The target is the C-terminal domain-containing protein of a TetR/AcrR family transcriptional regulator from Burkholderiaceae: MTRQNPFRSILLASRRFNTDFAFALYEQVLAAFAELGLSAKESAFWFRLIGGYVCGAGMAEVASREQVADATTLLLEHAPERIAYPHVRAIAPHLAVERLEANFELSLDVLFGALAAQVAARQAGD

The starting design is a 71-residue minibinder: MEIPSNLSEFADYLIFALYVLKGWKRMLEEIFPRANPRNKEKREEEFEEYIEEFDELEEELEEELEELEEE

The two are predicted to dock like this:
């Protein structure tokens, strides 16, 4: 497997996704974090957590579209003979490429829900 | 068609950028209404402008991706 730096595509071909637009977006999100009462340290934690997830989801989508066979198919083709991991086998059908976008939205719901709960707890202490 | 690896890198970039943009746009849309910004009217105007810019960029990236995915 040849692995490239996961951010190479952004750095090399960032004309449409240039730094000014991205940083203006980040500034808006971070300003909203601050307005909710998060410290700079807390904001950095959430920024990294959310950013790490969306980057990982983007890389998973890219990997699913490359010339490599569907990961679910590969797992299932080799599961009877080479995988002694019943929990891995049980989830393989649910890792199908068709679920990536729906799982992305559900994952953002989970992350936002945790952030909103943290903020709600703060504001309840007014 | 010139260099297949160059086309693949552009398609990979576009897919990745779409996911990154969708994630941050969704977070902004969820967070901003709960914030209490100083200069609320100005901040709401700026927010709407950014959402419009996001929608335009997202649509453009999707069109470029569809063109690159032709067989």
């Amino acid at each position: 497997m040849t692995r490239q730096n996961p951010f190479r595509s952004i750095l090399l071909a960032s004309r449409r996704f240039n730094t000014d637009f991205a940083f203006a977006l980040y500034e808006q999100v971070l300003a909203a974090f601050a307005e909710l009462g998060l410290s700079a340290k807390e904001s950095a934690f959430w920024f990294r957590l959310i950013g790490g997830y969306v980057c990982g989801a983007g890389m998973a989508e890219v990997a699913s579209r490359e010339q490599v066979a569907d990961a679910t198919t590969l797992l299932l083709e080799h599961a009877p003979e080479r995988i002694a991991y019943p929990h891995v086998r049980a989830i393989a059908p649910h890792l199908a490429v068709e679920r990536l976008e729906a799982n992305f939205e559900l994952s953002l719901d989970v992350l936002f829900g945790a952030l909103a709960a943290q903020v709600a707890a703060r504001q309840a202490g007014d | 068609m010139e260099i297949p690896s160059n086309l693949s890198e552009f398609a990979d970039y576009l897919i990745f950028a779409l996911y990154v943009l969708k994630g941050w746009k969704r977070m902004l849309e969820e967070i901003f209404p709960r914030a209490n910004p100083r200069n609320k009217e100005k901040r709401e105007e700026e927010f709407e402008e950014y959402i419009e810019e996001f929608d335009e960029l997202e649509e453009e990236l999707e069109e470029e991706l569809e063109e690159l995915e032709e067989e």

The site is a largely helical, hydrophobic surface, running from the target's Phe17 and Phe21 past Val29, Ile50 and Gly58 to Phe112, with charged residues around its rim. The binder lays its first helix along this surface, while its second helix and the connecting loop meet the edge. Nothing here is measured in a lab: the structures are predicted, and a computed interface score decides each effect. Every step makes swaps in the incumbent, the best binder so far.

The first step pairs Lys22Arg with Tyr50Thr. Lys22 has no lasting contact with the target, while Tyr50, on the second helix, lies against the target's Ala24 and Gln28. The pair is superior by the score and becomes the incumbent. Arg22 remains unengaged, but Thr50 hydrogen-bonds to the target's Gln28, which also gains a backbone hydrogen bond with the binder's Glu46. A small polar side chain may suit this amide better than a bulky ring, though neither swap is tested alone.

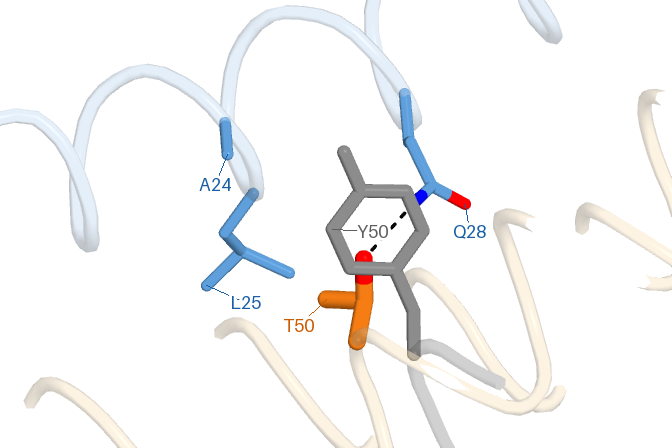
Tyr50Thr beside the target's Ala24, Leu25 and Gln28, with the old side chain gray, the new one orange and target residues blue. The close-ups each come from a single predicted structure, whose polar contacts are dashed; the discussion ignores those that don't recur across predictions.

Next come Leu7Trp, Phe16Trp, Trp24Met and Arg26Lys. Leu7 touches the target's Pro6, and Phe16 covers its Cys55, Gly58 and Met59. Trp24 sits among the target's Val29, Phe47, Ile50 and neighbors, while Arg26 forms salt bridges with its Glu105 and Asp109. The calculation strongly disfavors the set and cannot place the binder with confidence. Removing a large, well-enclosed ring is a plausible cause, but any of the four could contribute.

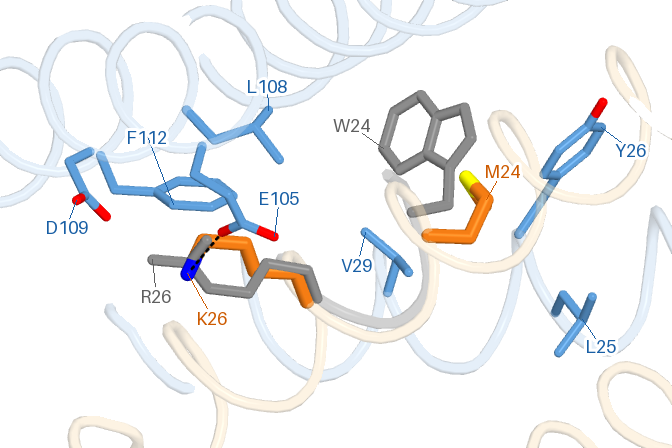
Trp24Met and Arg26Lys with the target's Tyr26, Val29, Glu105 and Asp109.

Val20Ile and Arg43Lys alter a first-helix residue resting on the target's Val54 and Cys55 and a second-helix residue paired with its Glu35. The change is predicted to be neutral, so the incumbent stays. Ile20 touches the target's Phe17 and Cys55, while Lys43 loses the salt bridge. That bridge may be dispensable, or the two effects may cancel.

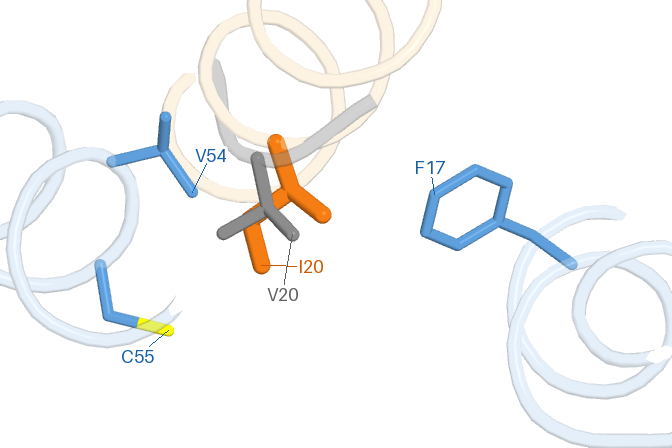
Val20Ile among the target's Phe17, Val54 and Cys55.

The following step combines Phe16Lys with Gly23Ile, both on the first helix. Phe16 lies over the target's Gly58 patch, and Gly23 only grazes its Val54, Phe104 and Leu108. By the score, the variant is inferior. Ile23 reaches the target's Val54 and Phe104, but Lys16 leaves its Cys55 and Gly58 for Met59 and Val62. A charged chain is probably a poor cover for this nonpolar patch, although the added bulk at position 23 could also matter.

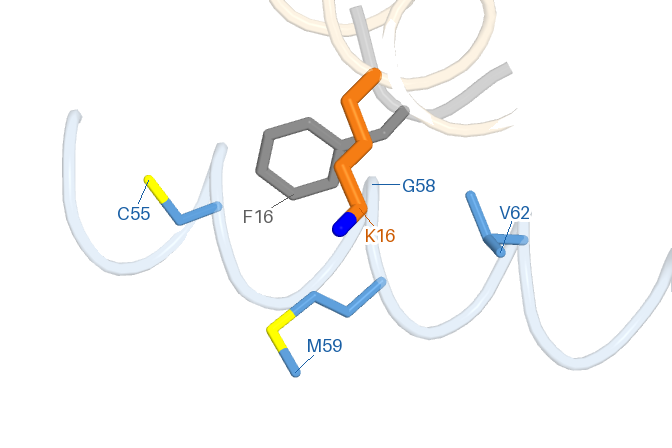
Phe16Lys with the target's Cys55, Gly58, Met59 and Val62.

Asp12Glu, Arg43Phe, Glu64Tyr and Leu68Arg arrive together. Asp12 touches the target's Val62 and Glu66, Arg43 pairs with its Glu35, Glu64 meets its Ser9, and Leu68 brushes its Arg3. The combination is predicted to be severely deleterious, and no reliable binding arrangement emerges. Lengthening an acid near an acid and putting arginine near arginine could both add repulsion, but the cause is unresolved.

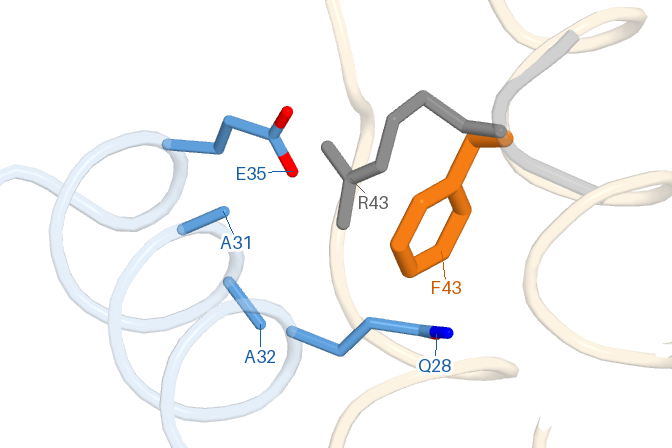
Arg43Phe, overlaid on the incumbent's pose, near the target's Gln28, Ala32 and Glu35.

Lys25Gly and Glu67Pro change one residue in each helix. Lys25 makes no steady contact, and Glu67 hardly reaches the target's Arg3. This variant is far inferior by the score, with its position on the target uncertain. Glycine makes a helix more flexible and proline interrupts its backbone hydrogen bonds, so the damage may be to the binder's own fold.

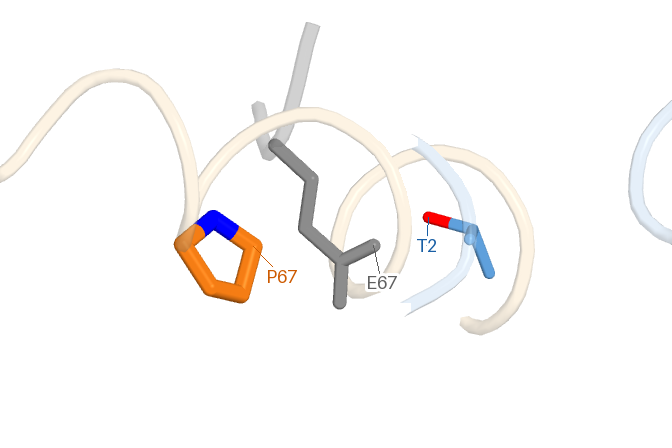
Glu67Pro, overlaid on the incumbent's pose, near the target's Thr2.

Another step joins Ala35Glu to Phe47Leu. The binder's Ala35, in the loop, nestles against the target's Ala32 and Glu35, while its Phe47 skims the target's Gln28. The pair is disfavored by the calculation. The new glutamate makes only glancing contact with the target's Glu35 and Leu36, and Leu47 has no steady partner. Like charges may be pushing the loop away.

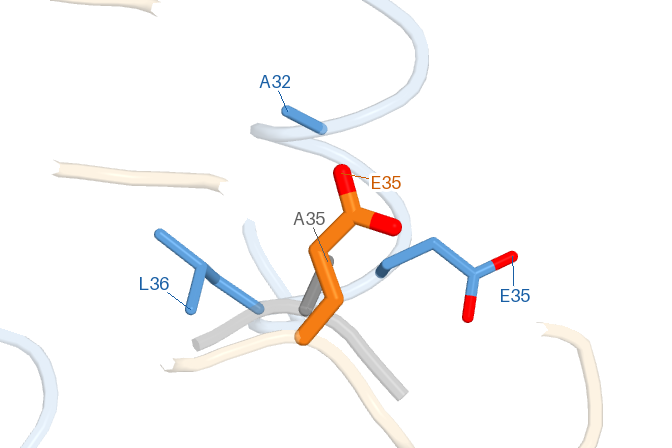
Ala35Glu with the target's Ala32, Glu35 and Leu36.

Ala35Glu is then made alone, replacing the same methyl group beside the target's Ala32 and Glu35. It is predicted to be deleterious by itself. The loop's close fit is again lost, as are the hydrogen bonds from the binder's Glu46 and Thr50 to the target's Gln28. This swap is therefore enough to cause a setback, probably because a long acidic side chain fits badly next to another acid.

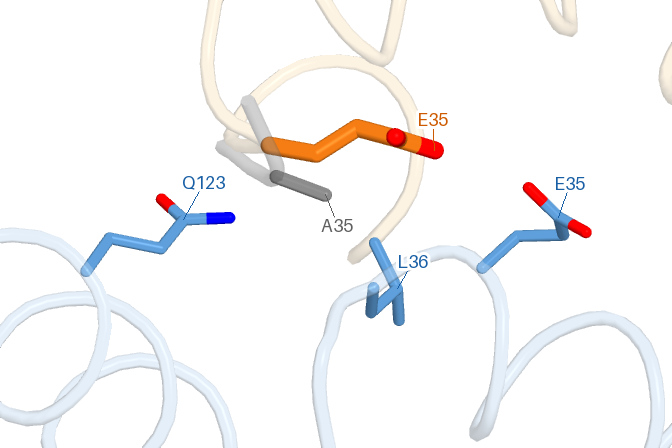
Ala35Glu near the target's Glu35, Leu36 and Gln123, with the old binder overlaid on the new pose.

Ile31Val removes one carbon near the end of the first helix, where Ile31 contacts the target's Ala32, Phe33 and Phe112. The calculation favors it, making it the new incumbent. Val31 keeps the target's Ala32 and Phe33 and lets go of Phe112. No new contact explains the gain, but a shorter hydrophobic side chain may seat more easily here.

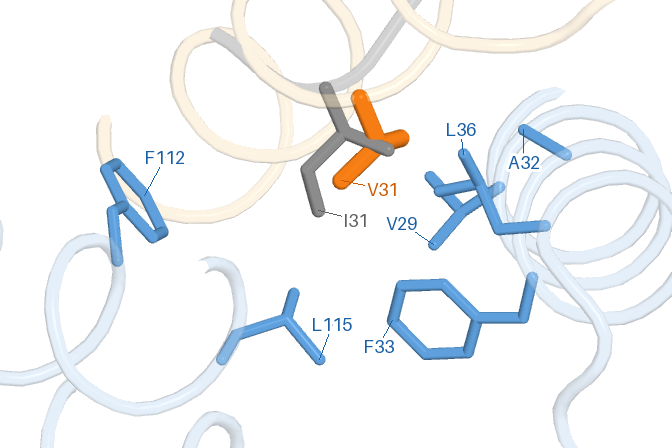
Ile31Val among the target's Ala32, Phe33, Leu36 and Phe112.

Phe47Tyr and Phe54Leu both lie on the second helix, where Phe47 skims the target's Gln28 and Phe54 leans on its Phe21. Together they are predicted to be beneficial and are carried forward. Tyr47 stays at the margin, whereas Leu54 touches both Phe21 and Leu25 of the target. Leucine may fit that hydrophobic pair better than a rigid ring, though the credit cannot be divided.

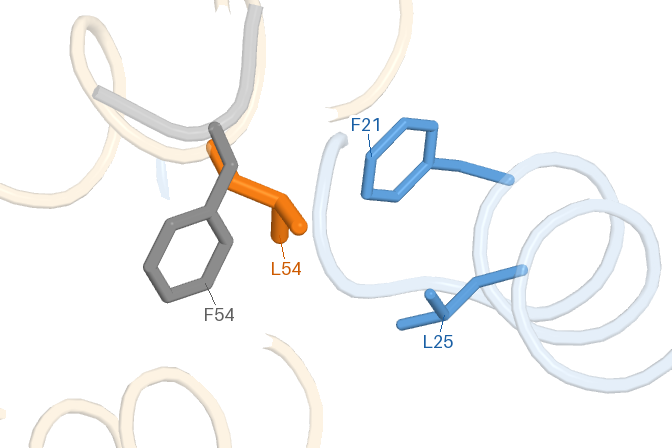
Phe54Leu against the target's Phe21 and Leu25.

Arg26Pro is tried with Glu64Asp. Arg26 bridges to the target's Glu105 and Asp109 and lies along its Leu108 and Phe112, while Glu64 hydrogen-bonds to its Ser9. The result is much inferior by the score. Neither new residue holds a contact. Losing the charge pairing while putting proline inside the main binding helix is the likeliest explanation.

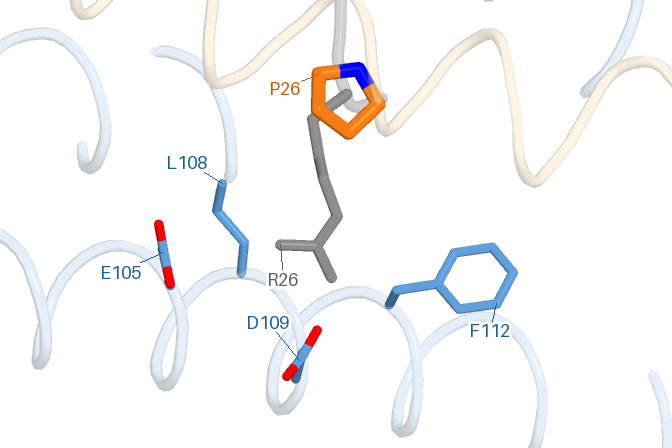
Arg26Pro with the target's Glu105, Leu108, Asp109 and Phe112.

The next swaps are Ala17Asn, Met27Leu, Leu57Gln and Glu60Asp. Ala17 brushes the target's Phe17, Met27 sits among its Val29, Phe33, Ile50 and Phe112, Leu57 touches its Arg16, and Glu60 has no steady partner. The set is favored by the calculation and takes over as incumbent. Asn17 hydrogen-bonds to the target's Ser14, Leu27 and Gln57 keep their predecessors' partners, and Asp60 remains free. The new hydrogen bond and a less flexible side chain in the hydrophobic pocket could each help, but neither is isolated.

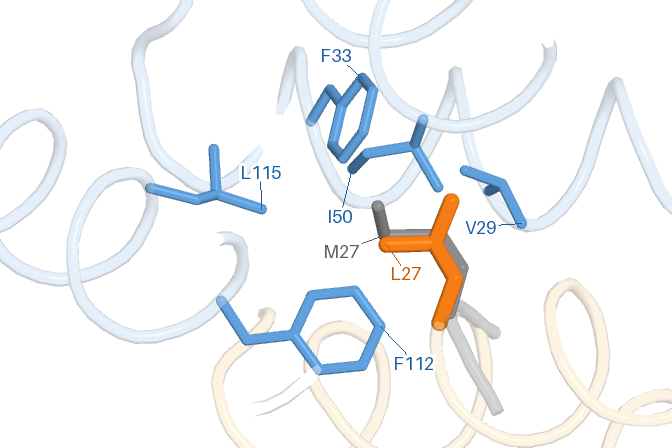
Met27Leu among the target's Val29, Phe33, Ile50 and Phe112.

Asp12Asn neutralizes a first-helix residue that touches the target's Val62 and lies close to its like-charged Glu66. The score is essentially unchanged, and the swap is not kept. Asn12 retains the target's Val62 and hydrogen-bonds to its Glu66. The tidier chemistry may count for little because water screens charges at the rim.

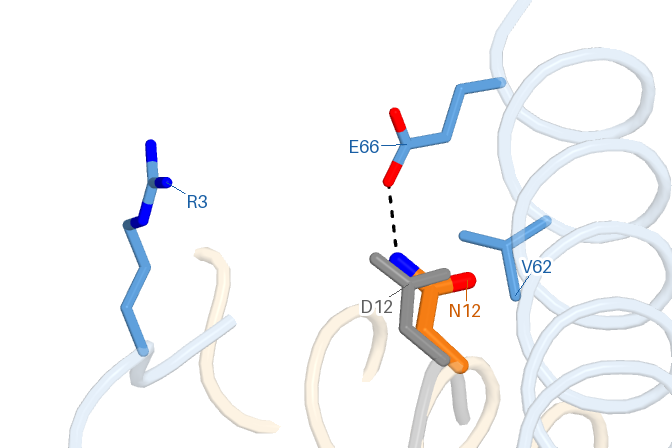
Asp12Asn near the target's Arg3, Val62 and Glu66.

Pro37Leu and Glu44Arg involve a loop proline that just reaches the target's Glu35 and a second-helix residue with no steady contact. The pair is predicted to be strongly deleterious. Leu37 rests on the target's Glu35 and Arg44 stays free, but the binder's Leu28 loses the target's Leu25 and Gln28, and Val31 loses its Phe33. The proline may shape the turn that keeps these residues seated.

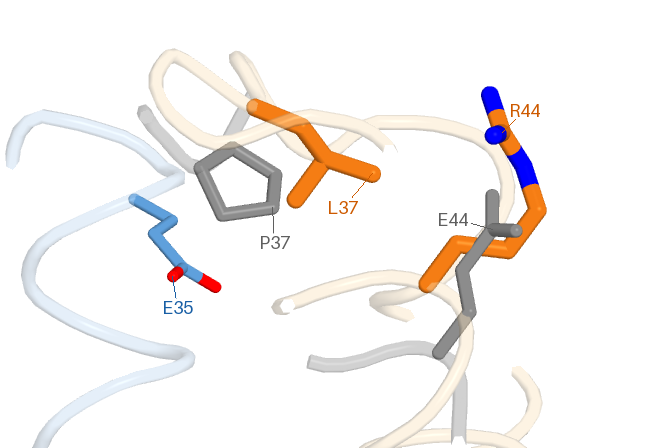
Pro37Leu and Glu44Arg with the target's Glu35.

Asn17Val, Leu27Phe, Glu30Met and Arg43His follow. Asn17 bonds to the target's Ser14, Leu27 fills the pocket by its Phe33, Glu30 lies on its Phe112, and Arg43 pairs with its Glu35. The calculation heavily disfavors this variant. The binder shifts, and both the hydrogen bond and the salt bridge disappear. Val17 touches the target's Phe17, Phe27 trades its Val29 for Leu111 and Leu115, and Met30 adds its Leu108. The larger ring may wedge the helix out of place, so more hydrophobic contact need not mean a better fit.

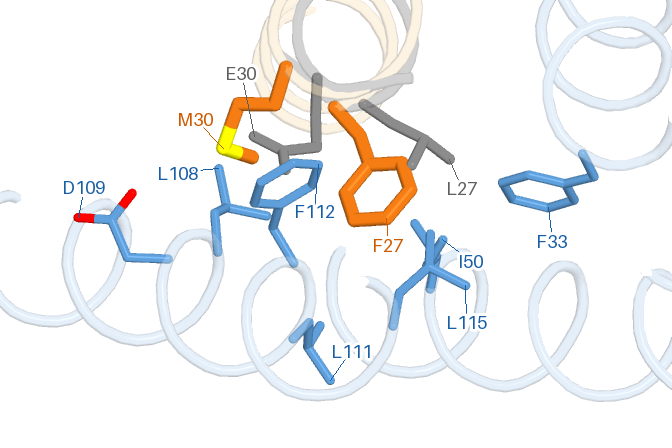
Leu27Phe and Glu30Met with the target's Phe33, Leu108, Leu111, Phe112 and Leu115.

Phe32Ile accompanies Glu69Asp. Phe32, late in the first helix, grazes the target's Ala32, while Glu69, near the binder's end, forms a salt bridge with its Arg65. By the score, this pair falls far below the incumbent. Neither replacement keeps a contact, and the binder's Leu28 and Val31 lose some of theirs. Aspartate may be too short for the bridge, and Phe32 may have been bracing the binder internally.

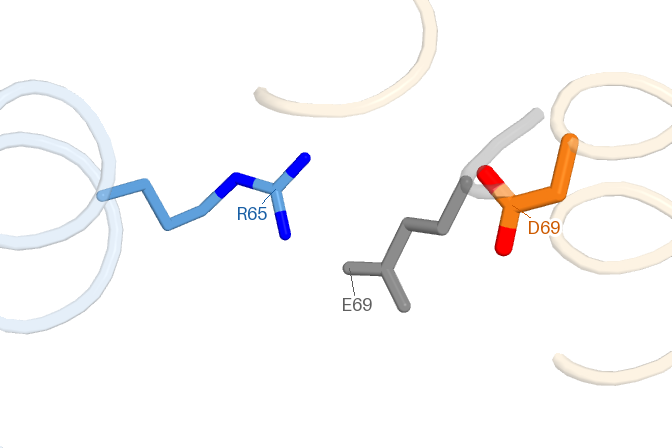
Glu69Asp beside the target's Arg65.

Phe16Met replaces the ring covering the target's Cys55, Gly58 and Met59. It is predicted to be neutral, and the incumbent keeps its phenylalanine. Met16 preserves those contacts and also reaches the target's Val62. The patch appears to accept a sizable nonpolar side chain whether or not it is aromatic.

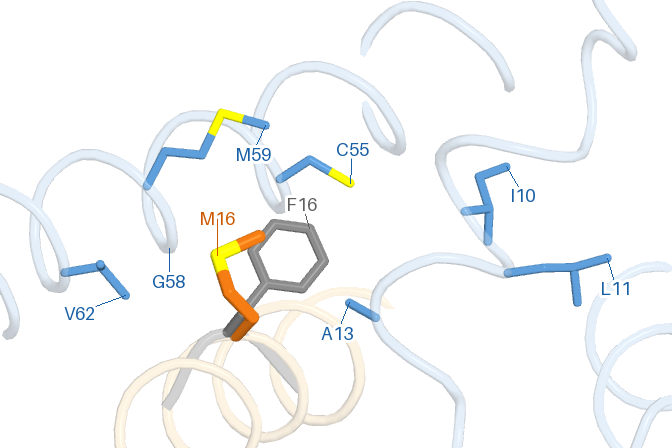
Phe16Met over the target's Cys55, Gly58, Met59 and Val62.

Ala35Val and Glu53Leu change the loop residue against the target's Ala32 and Glu35 and a second-helix residue against its Phe21. The variant is inferior by the score. Both new side chains keep the same partners, so their contacts offer little explanation. As with glutamate, something larger than alanine may crowd position 35, but Glu53Leu could also be responsible.

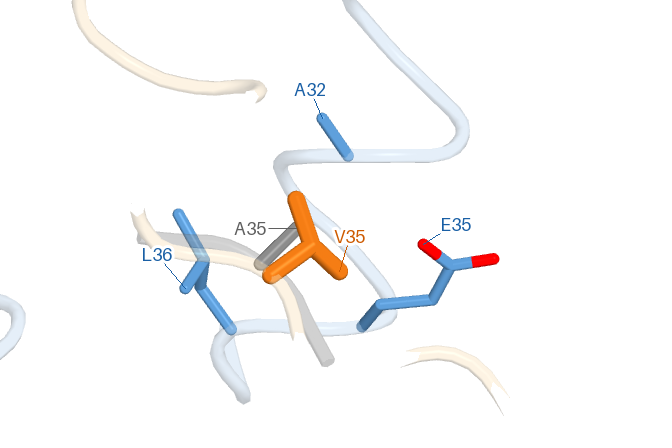
Ala35Val with the target's Ala32, Glu35 and Leu36.

The best design overall carries Ala17Asn, Lys22Arg, Met27Leu, Ile31Val, Phe47Tyr, Tyr50Thr, Phe54Leu, Leu57Gln and Glu60Asp. It is far superior to the start by the score, and its interface is predicted with confidence: MEIPSNLSEFADYLIFNLYVLRGWKRLLEEVFPRANPRNKEKREEEYEETIEELDEQEEDLEEELEELEEE

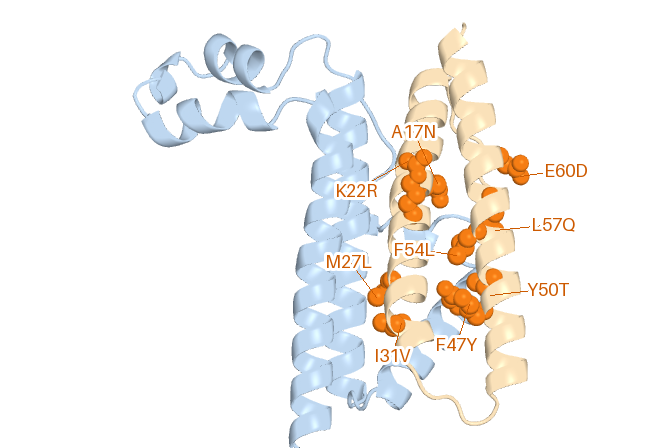
The final complex, with the target pale blue, the binder pale orange and side chains that differ from the start as orange spheres.

The predictions favor a binder whose first helix presents a closely fitted hydrophobic face. That means phenylalanine or methionine at position 16 over the target's Gly58, Tyr19 against its Phe104 and Glu61, a branched residue at 20, and Trp24 reaching toward its Phe47. Further along, Leu27, Leu28 and the compact Val31 cover the target's Val29 and Phe33 region, with Leu54 supporting from the second helix. Of these, only positions 16 and 31 are tested singly.

Around that face, the favored design places Arg26 against the target's Glu105 and Asp109, Asn17 and Thr50 within hydrogen-bonding reach of its Ser14 and Gln28, and Glu69 opposite its Arg65. Alanine suits position 35, where glutamate is predicted to hurt. With less certainty, since these swaps come in groups, the calculations also argue against charge at 16, a large ring at 27, glycine or proline within the helices, and replacing Pro37 or Phe32 around the turn.